Target, a bacterial DUF1851 domain-containing protein: MAPLDWDHLFVDASRLDMERIVEPWNGLVHGPIRPIGMSMFGDVYFDRSDGVVARIDVLEGGVVPVADDRAHFRRLMNTPEWARDALLIEGVALLHQRGIVPGAGECYAFAPHPIFTGSINWDHVMLLSPVVWHSICAQSLRASSRAS

Starting design, an 86-residue minibinder: PAALRIIASLASSSSSDGYSREEWRRLIRELEKEAEDDEEVADLRRLARSFFARSSEISPAEMRAFLRAIASVASSSARRRLRRRR

Backbone model:
């Protein structure tokens, strides 16, 4: 299998309005963050002030520690098994085969969000801006945590 | 400007029978009017159409989350457009 290309797995966050993207998560993310990147499914990886790399998990919710520091994070990204699971690489490959490829400033989005259905449905993927997708994810996770 | 009022009406509605399909059609029409000038609003329209297509399968919790997300994005986009007109 050919090596994975960073440009196929991460959205170019340098041109994204990260303040607006992260705004829906203000109850979980405190203060300004130093973003590293955003996966094609919207997970935002960022530096914590103590040097830990964390991510906003848009599908399951929460701020999840990922690596002890940037060097550890780079080693994880070069570990194919870890990267495949964290970045949903097989899903990206499937969507590319179907001709569903994000343009500039787009990411993949699930509609409905998997929190409502219990699993990812690869037949229900849209291309959305990250601002829209993050708002959907944050509200979906909040609504699900209150439902019995 | 009408899209935000429709979203607020839908979001404030608490009905065990679901939601009005006519209000959904009206929302999609209003988002279409605004989408020409704003890519995020165009995304909201596409998302609303997807929701409308499967509206009989949507739980109340999913509906509320969806409407709150759209309202938040639509309001934010409106404020951004006003700031750019200076």
């Amino acid at each position: 299998m050919a090596p994975l290309d960073w440009d196929h797995l991460f959205v170019d966050a340098s041109r994204l309005d990260m303040e607006r993207i992260v705004e829906p998560w203000n109850g979980l993310v405190h203060g300004p963050i130093r973003p590293i990147g955003m996966s094609m499914f919207g997970d935002v990886y960022f530096d914590r002030s103590d040097g830990v790399v964390a991510r906003i998990d848009v599908l399951e919710g929460g701020v999840v520690p990922v690596a002890d520091d940037r060097a550890h994070f780079r080693r994880l990204m070069n570990t194919p098994e870890w990267a495949r699971d964290a970045l949903l690489i097989e899903g990206v490959a499937l969507l590319h085969q179907r001709g569903i490829v994000p343009g500039a400033g787009e990411c993949y989005a699930f509609a409905p969000h998997p929190i409502f259905t219990g699993s990812i449905n690869w037949d229900h993927v849209m291309l959305l801006s990250p601002v829209v997708w993050h708002s959907i994810c944050a509200q979906s996770l909040r609504a699900s945590s209150r439902a019995s | 400007p009408a899209a935000l009022r429709i979203i607020a009406s839908l979001a404030s509605s608490s009905s065990s029978d679901g939601y009005s399909r006519e209000e959904w059609r009206r929302l999609i029409r209003e988002l279409e009017k605004e989408a020409e000038d704003d890519e995020e609003v165009a995304d909201l329209r596409r998302l609303a159409r997807s929701f409308f297509a499967r509206s009989s399968e949507i739980s109340p919790a999913e509906m509320r989350a969806f409407l709150r997300a759209i309202a938040s994005v639509a309001s934010s986009s409106a404020r951004r457009r006003l700031r750019r007109r200076r």

The site on the target combines a strand bearing Met126 and Leu128, a helix bearing Val132, Ile136 and Gln139, and the stretch from Ala111 to Thr117, with Arg20 at one edge. The binder meets it with its third and fourth helices. Every structure and change in binding described here is computed, not measured. Each trial makes one substitution in the baseline, the best design so far.

The serine 76 to threonine variant is a drop, predicted to bind far worse. Ser76, on the binder's fourth helix, hydrogen-bonds to the target's Arg20, but the variant has no reliable placement on the target. Threonine keeps the hydroxyl, so its extra methyl group may crowd the site or strain the helix.

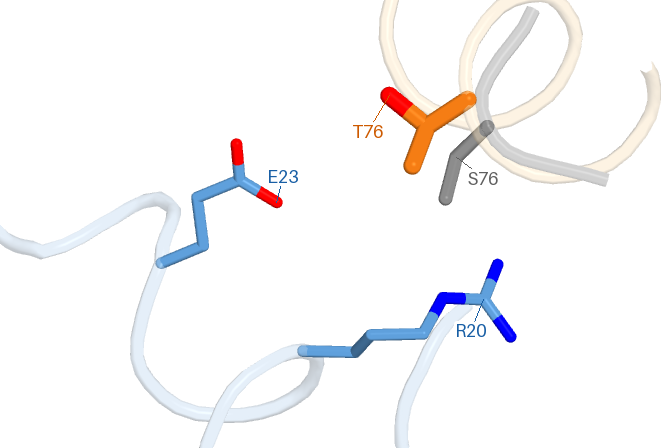
Serine 76 to threonine overlaid near the target's Arg20 and Glu23, with the old side chain gray, the new one orange and target residues blue. Only one of the repeated predictions is pictured each time, with dashes for its possible hydrogen bonds; some don't hold up in repeat predictions, and the text doesn't count them.

With glutamate 62 to isoleucine, predicted binding stays about level, and the baseline stands. On the fourth helix, glutamate rests against the target's Phe116, while isoleucine also reaches Pro112 and Thr117. The binder shifts and loses contacts elsewhere, which may cancel the extra hydrophobic packing.

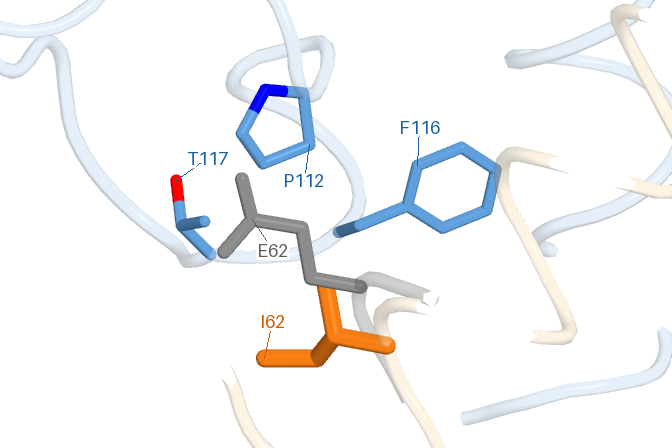
Glutamate 62 to isoleucine, with the target's Pro112, Phe116 and Thr117.

Checked in silico, aspartate 43 to leucine looks like a major downgrade. This third-helix aspartate lies against the target's Leu128 and hydrogen-bonds to both the backbone and side chain of Ser129. Leucine's side chain can make neither bond, a likely reason the variant finds no convincing pose.

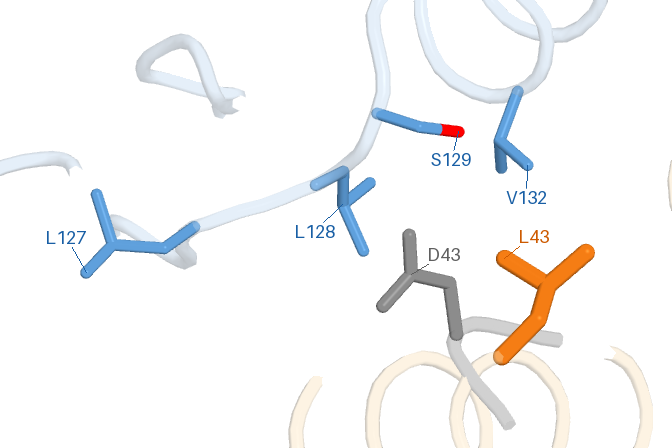
Aspartate 43 to leucine overlaid near the target's Leu128, Ser129 and Val132.

The alanine 65 to histidine variant is expected to bind much more weakly. Ala65, on the fourth helix, sits against the target's Gln139. With histidine the arrangement of the complex becomes uncertain, perhaps because a ring cannot fit where a methyl group did.

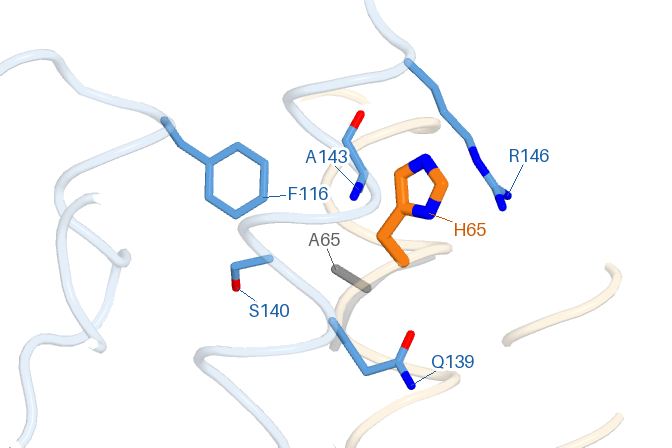
Alanine 65 to histidine overlaid near the target's Phe116, Gln139 and Ser140.

For alanine 65 to leucine, predicted binding deteriorates sharply. Again a snug contact with the target's Gln139 gives way to an uncertain pose. A polar ring and a hydrophobic branch fare alike, which points to size as the problem.

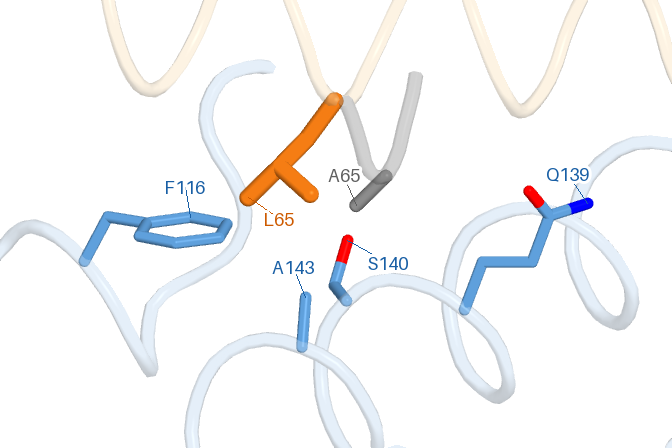
Alanine 65 to leucine, with the target's Phe116, Gln139 and Ser140.

Aspartate 43 to glutamate computes as a severe downgrade. The charge survives, but the side chain is one carbon longer and the binder no longer docks reliably. Together with the leucine result, this suggests that the bonds to the target's Ser129 need a polar group at just aspartate's reach.

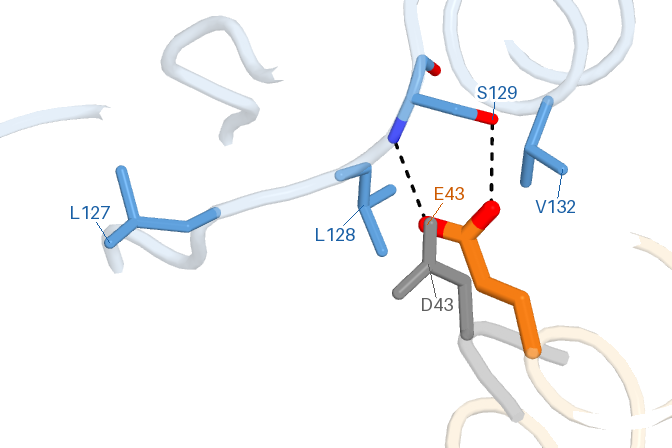
Aspartate 43 to glutamate, with the target's Leu128, Ser129 and Val132.

The arginine 54 to glutamate variant is predicted to bind far worse. Arg54, on the third helix, leans on the target's Pro112, whereas glutamate leaves no trustworthy pose. The side chain shortens and reverses charge, but there is no salt bridge to lose, so the contacts do not explain so large a fall.

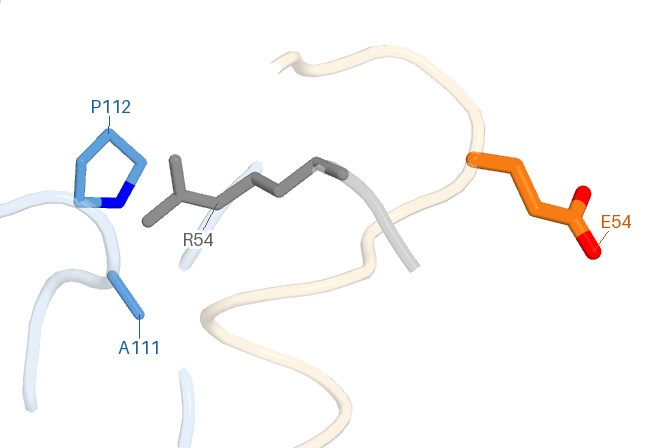
Arginine 54 to glutamate overlaid near the target's Ala111 and Pro112.

With phenylalanine 51 to leucine, predicted binding improves, and this becomes the baseline. The third-helix phenylalanine has no steady target contact, while leucine nestles against the target's Ala111. The binder also shifts, bringing Ser50 onto the target's Met126, Arg54 onto His124 and Ile58 onto Pro112, while giving up a few other contacts. The smaller side chain may let the helix seat better.

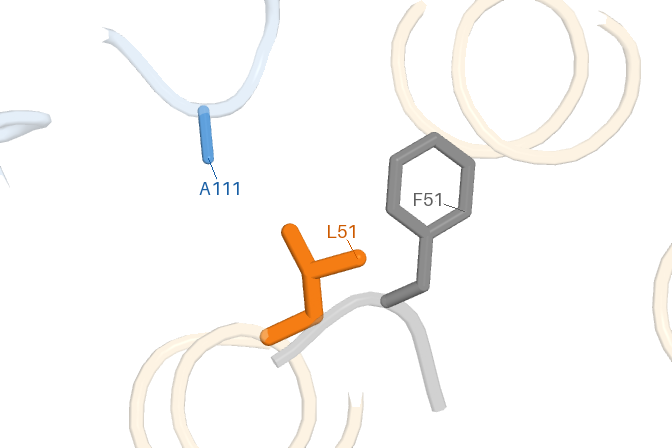
Phenylalanine 51 to leucine, with the target's Ala111.

Modelled next, serine 50 to alanine looks like an upgrade and is carried forward. Both residues touch the target's Met126, but alanine offers that nonpolar side chain a methyl group in place of a hydroxyl, and it favors helices. Either could help. The binder's Arg54 also gains a hydrogen bond to the backbone of the target's Val125.

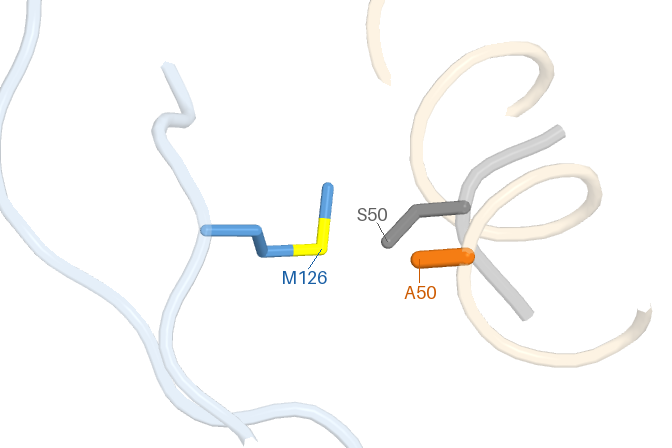
Serine 50 to alanine, with the target's Met126.

The phenylalanine 66 to isoleucine variant is a drop, with far weaker predicted binding. In the current baseline, this fourth-helix ring spans the target's Ala111, Pro112, His113, Phe116 and Ile136. Isoleucine retains only Ile136, and as the binder shifts, its Asp43 loses the bond to the target's Ser129 backbone. Being hydrophobic is apparently not enough to fill this pocket.

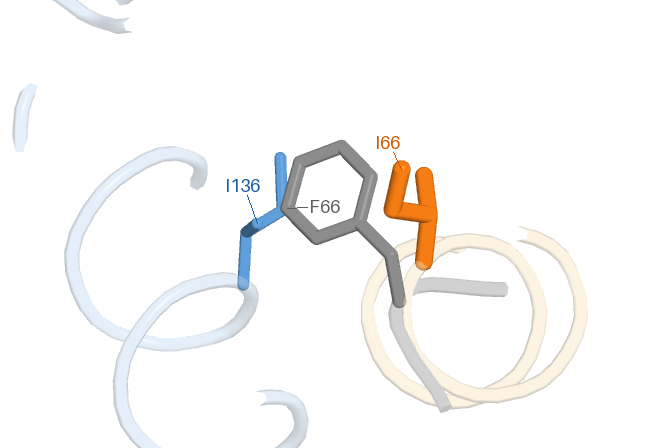
Phenylalanine 66 to isoleucine, with the target's Ile136.

For serine 77 to asparagine, computed binding improves, so the substitution joins the baseline. Neither residue at this fourth-helix position touches the target steadily, and the contacts leave the gain unexplained.

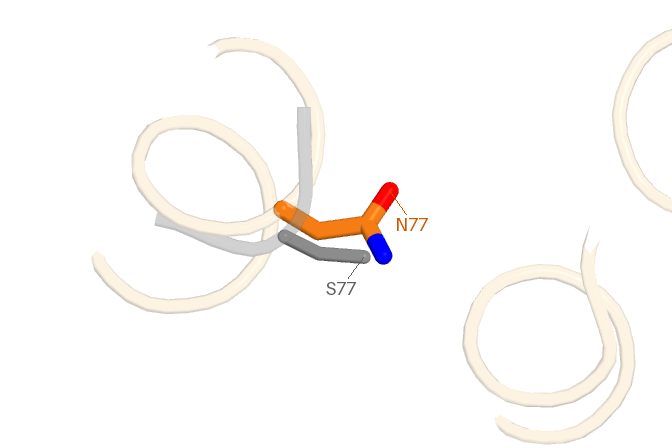
Serine 77 to asparagine, with no target residue close enough to draw.

In silico, alanine 61 to arginine looks like a wash and is not kept. Ala61, on the fourth helix, has no lasting contact with the target, and arginine only grazes its Phe116. The position seems to have room for a long side chain but little to offer it.

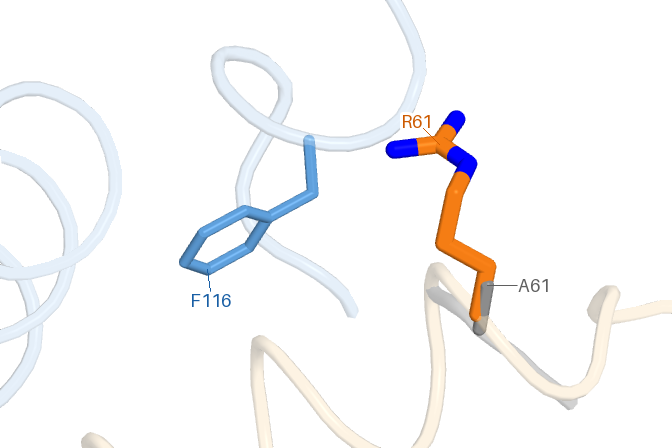
Alanine 61 to arginine, with the target's Phe116.

The arginine 80 to lysine variant is predicted to bind worse. Arg80, on the fourth helix, lies against the target's Arg20 despite their like charges, while lysine forms a salt bridge with the target's Glu23 instead. That sounds like a good trade, but flat arginine head groups can stack, and such packing may be worth more here.

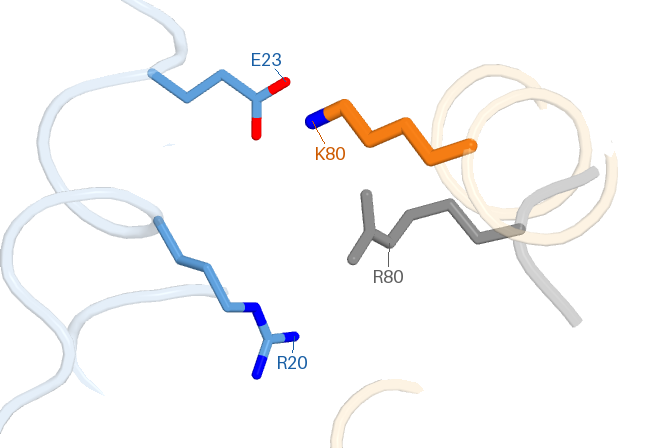
Arginine 80 to lysine, with the target's Arg20 and Glu23.

With glutamate 62 to alanine, expected binding is essentially unchanged, and so is the baseline. Glutamate now touches the target's Thr117, whereas alanine touches Phe116. Since isoleucine was also neutral earlier, neither charge nor size seems to matter much here.

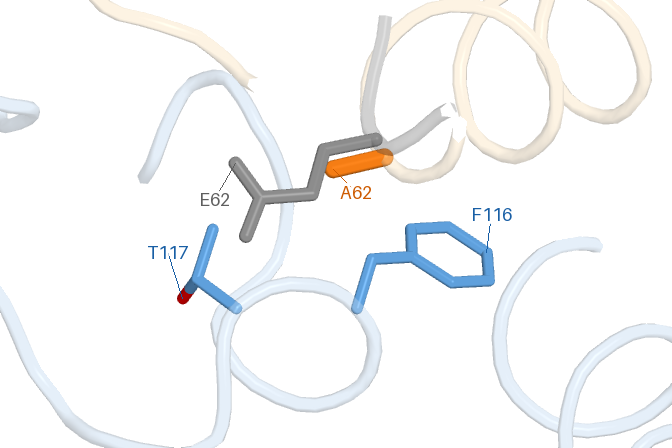
Glutamate 62 to alanine, with the target's Phe116 and Thr117.

Glutamate 39 to arginine looks like a steep downgrade in the model. This third-helix glutamate makes no steady target contact, while arginine forms a salt bridge with the target's Glu106. However, the binder shifts, Ala50 leaves the target's Met126, and Arg54 loses its bonds to the His124 and Val125 backbone. The new pairing may pull the helix away from more valuable contacts.

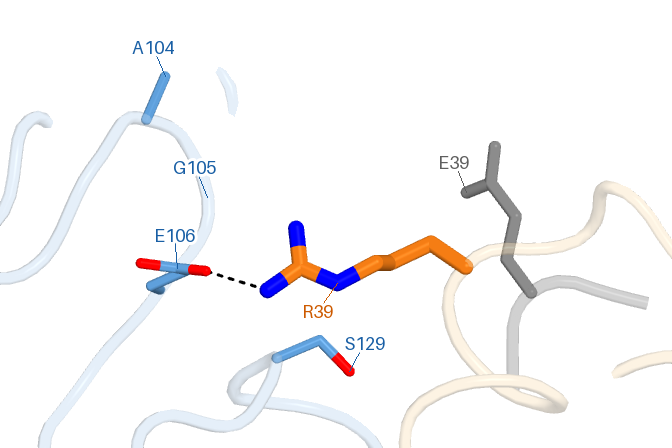
Glutamate 39 to arginine, with the target's Glu106 and Ser129.

The phenylalanine 66 to tyrosine variant is predicted to bind much worse. Tyrosine hydrogen-bonds to the backbone of the target's His113 and stays against Pro112 and Ile136, but it loses Ala111 and Phe116. The binder's Leu47 also comes off the target's Met126. As with isoleucine, the pocket seems to prefer phenylalanine's exact shape.

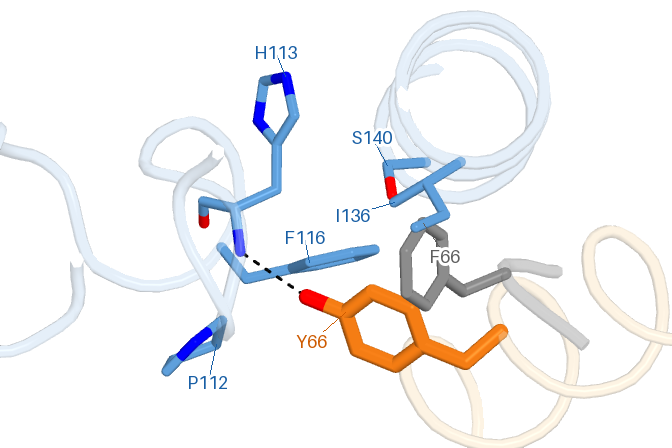
Phenylalanine 66 to tyrosine, with the target's Pro112, His113, Phe116 and Ile136.

For glutamate 40 to phenylalanine, predicted binding falls steeply. Glu40, on the third helix, pairs with the target's Arg20 and touches Val132. The ring contacts both, plus Ser129 and Val131, but cannot form the salt bridge. The binder shifts and its Arg54 loses the bonds to the target's His124 and Val125 backbone, so the wider packing apparently cannot repay these losses.

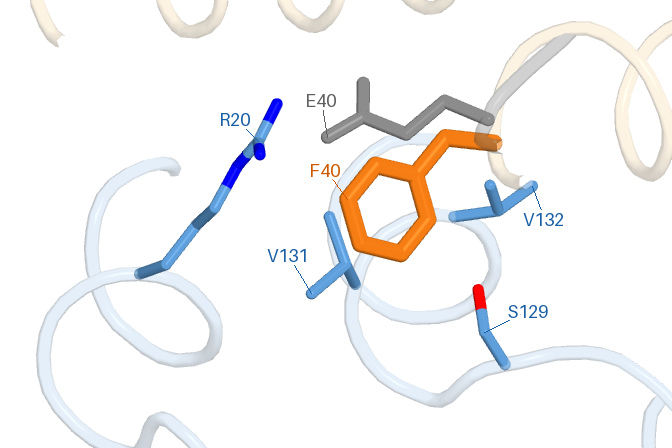
Glutamate 40 to phenylalanine, with the target's Arg20, Ser129, Val131 and Val132.

The best design carries phenylalanine 51 to leucine, serine 50 to alanine and serine 77 to asparagine. It has a confidently modelled interface and is predicted to bind far better than the start.

Its sequence: PAALRIIASLASSSSSDGYSREEWRRLIRELEKEAEDDEEVADLRRLARALFARSSEISPAEMRAFLRAIASVASSNARRRLRRRR

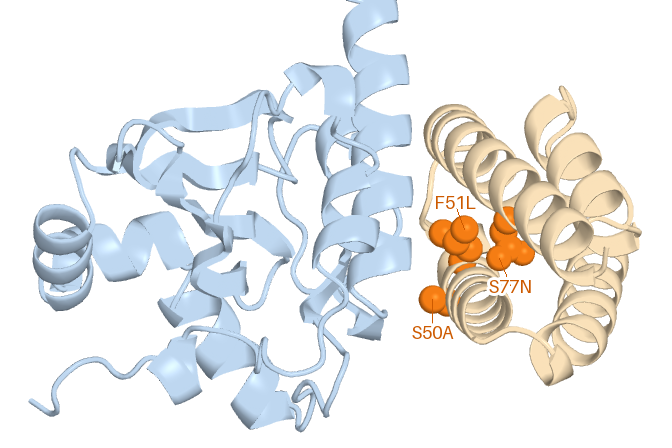
The final complex, with the target pale blue, the binder pale orange and the substituted side chains as orange spheres.

The predictions favor a closely fitted nonpolar center. The binder's Phe66 fills the pocket between the target's Pro112, Phe116 and Ile136, alanine at 50 meets Met126, and leucine at 51 meets Ala111. The binder's Leu47, Ile70 and Val73, though untested, add packing around the target's Ile136, and position 65 appears to need a small side chain.

Around that center, the models favor specific polar residues: Glu40 to pair with the target's Arg20, Asp43 to bond with Ser129, and Arg54 to reach the backbone at Ala111, His124 and Val125. They also prefer serine at 76, asparagine at 77 and arginine at 80, while positions 61 and 62 look tolerant. They argue against bulk at 65, reshaping the side chains at 43 or 66, and chasing a new salt bridge or hydrogen bond at the expense of the existing fit.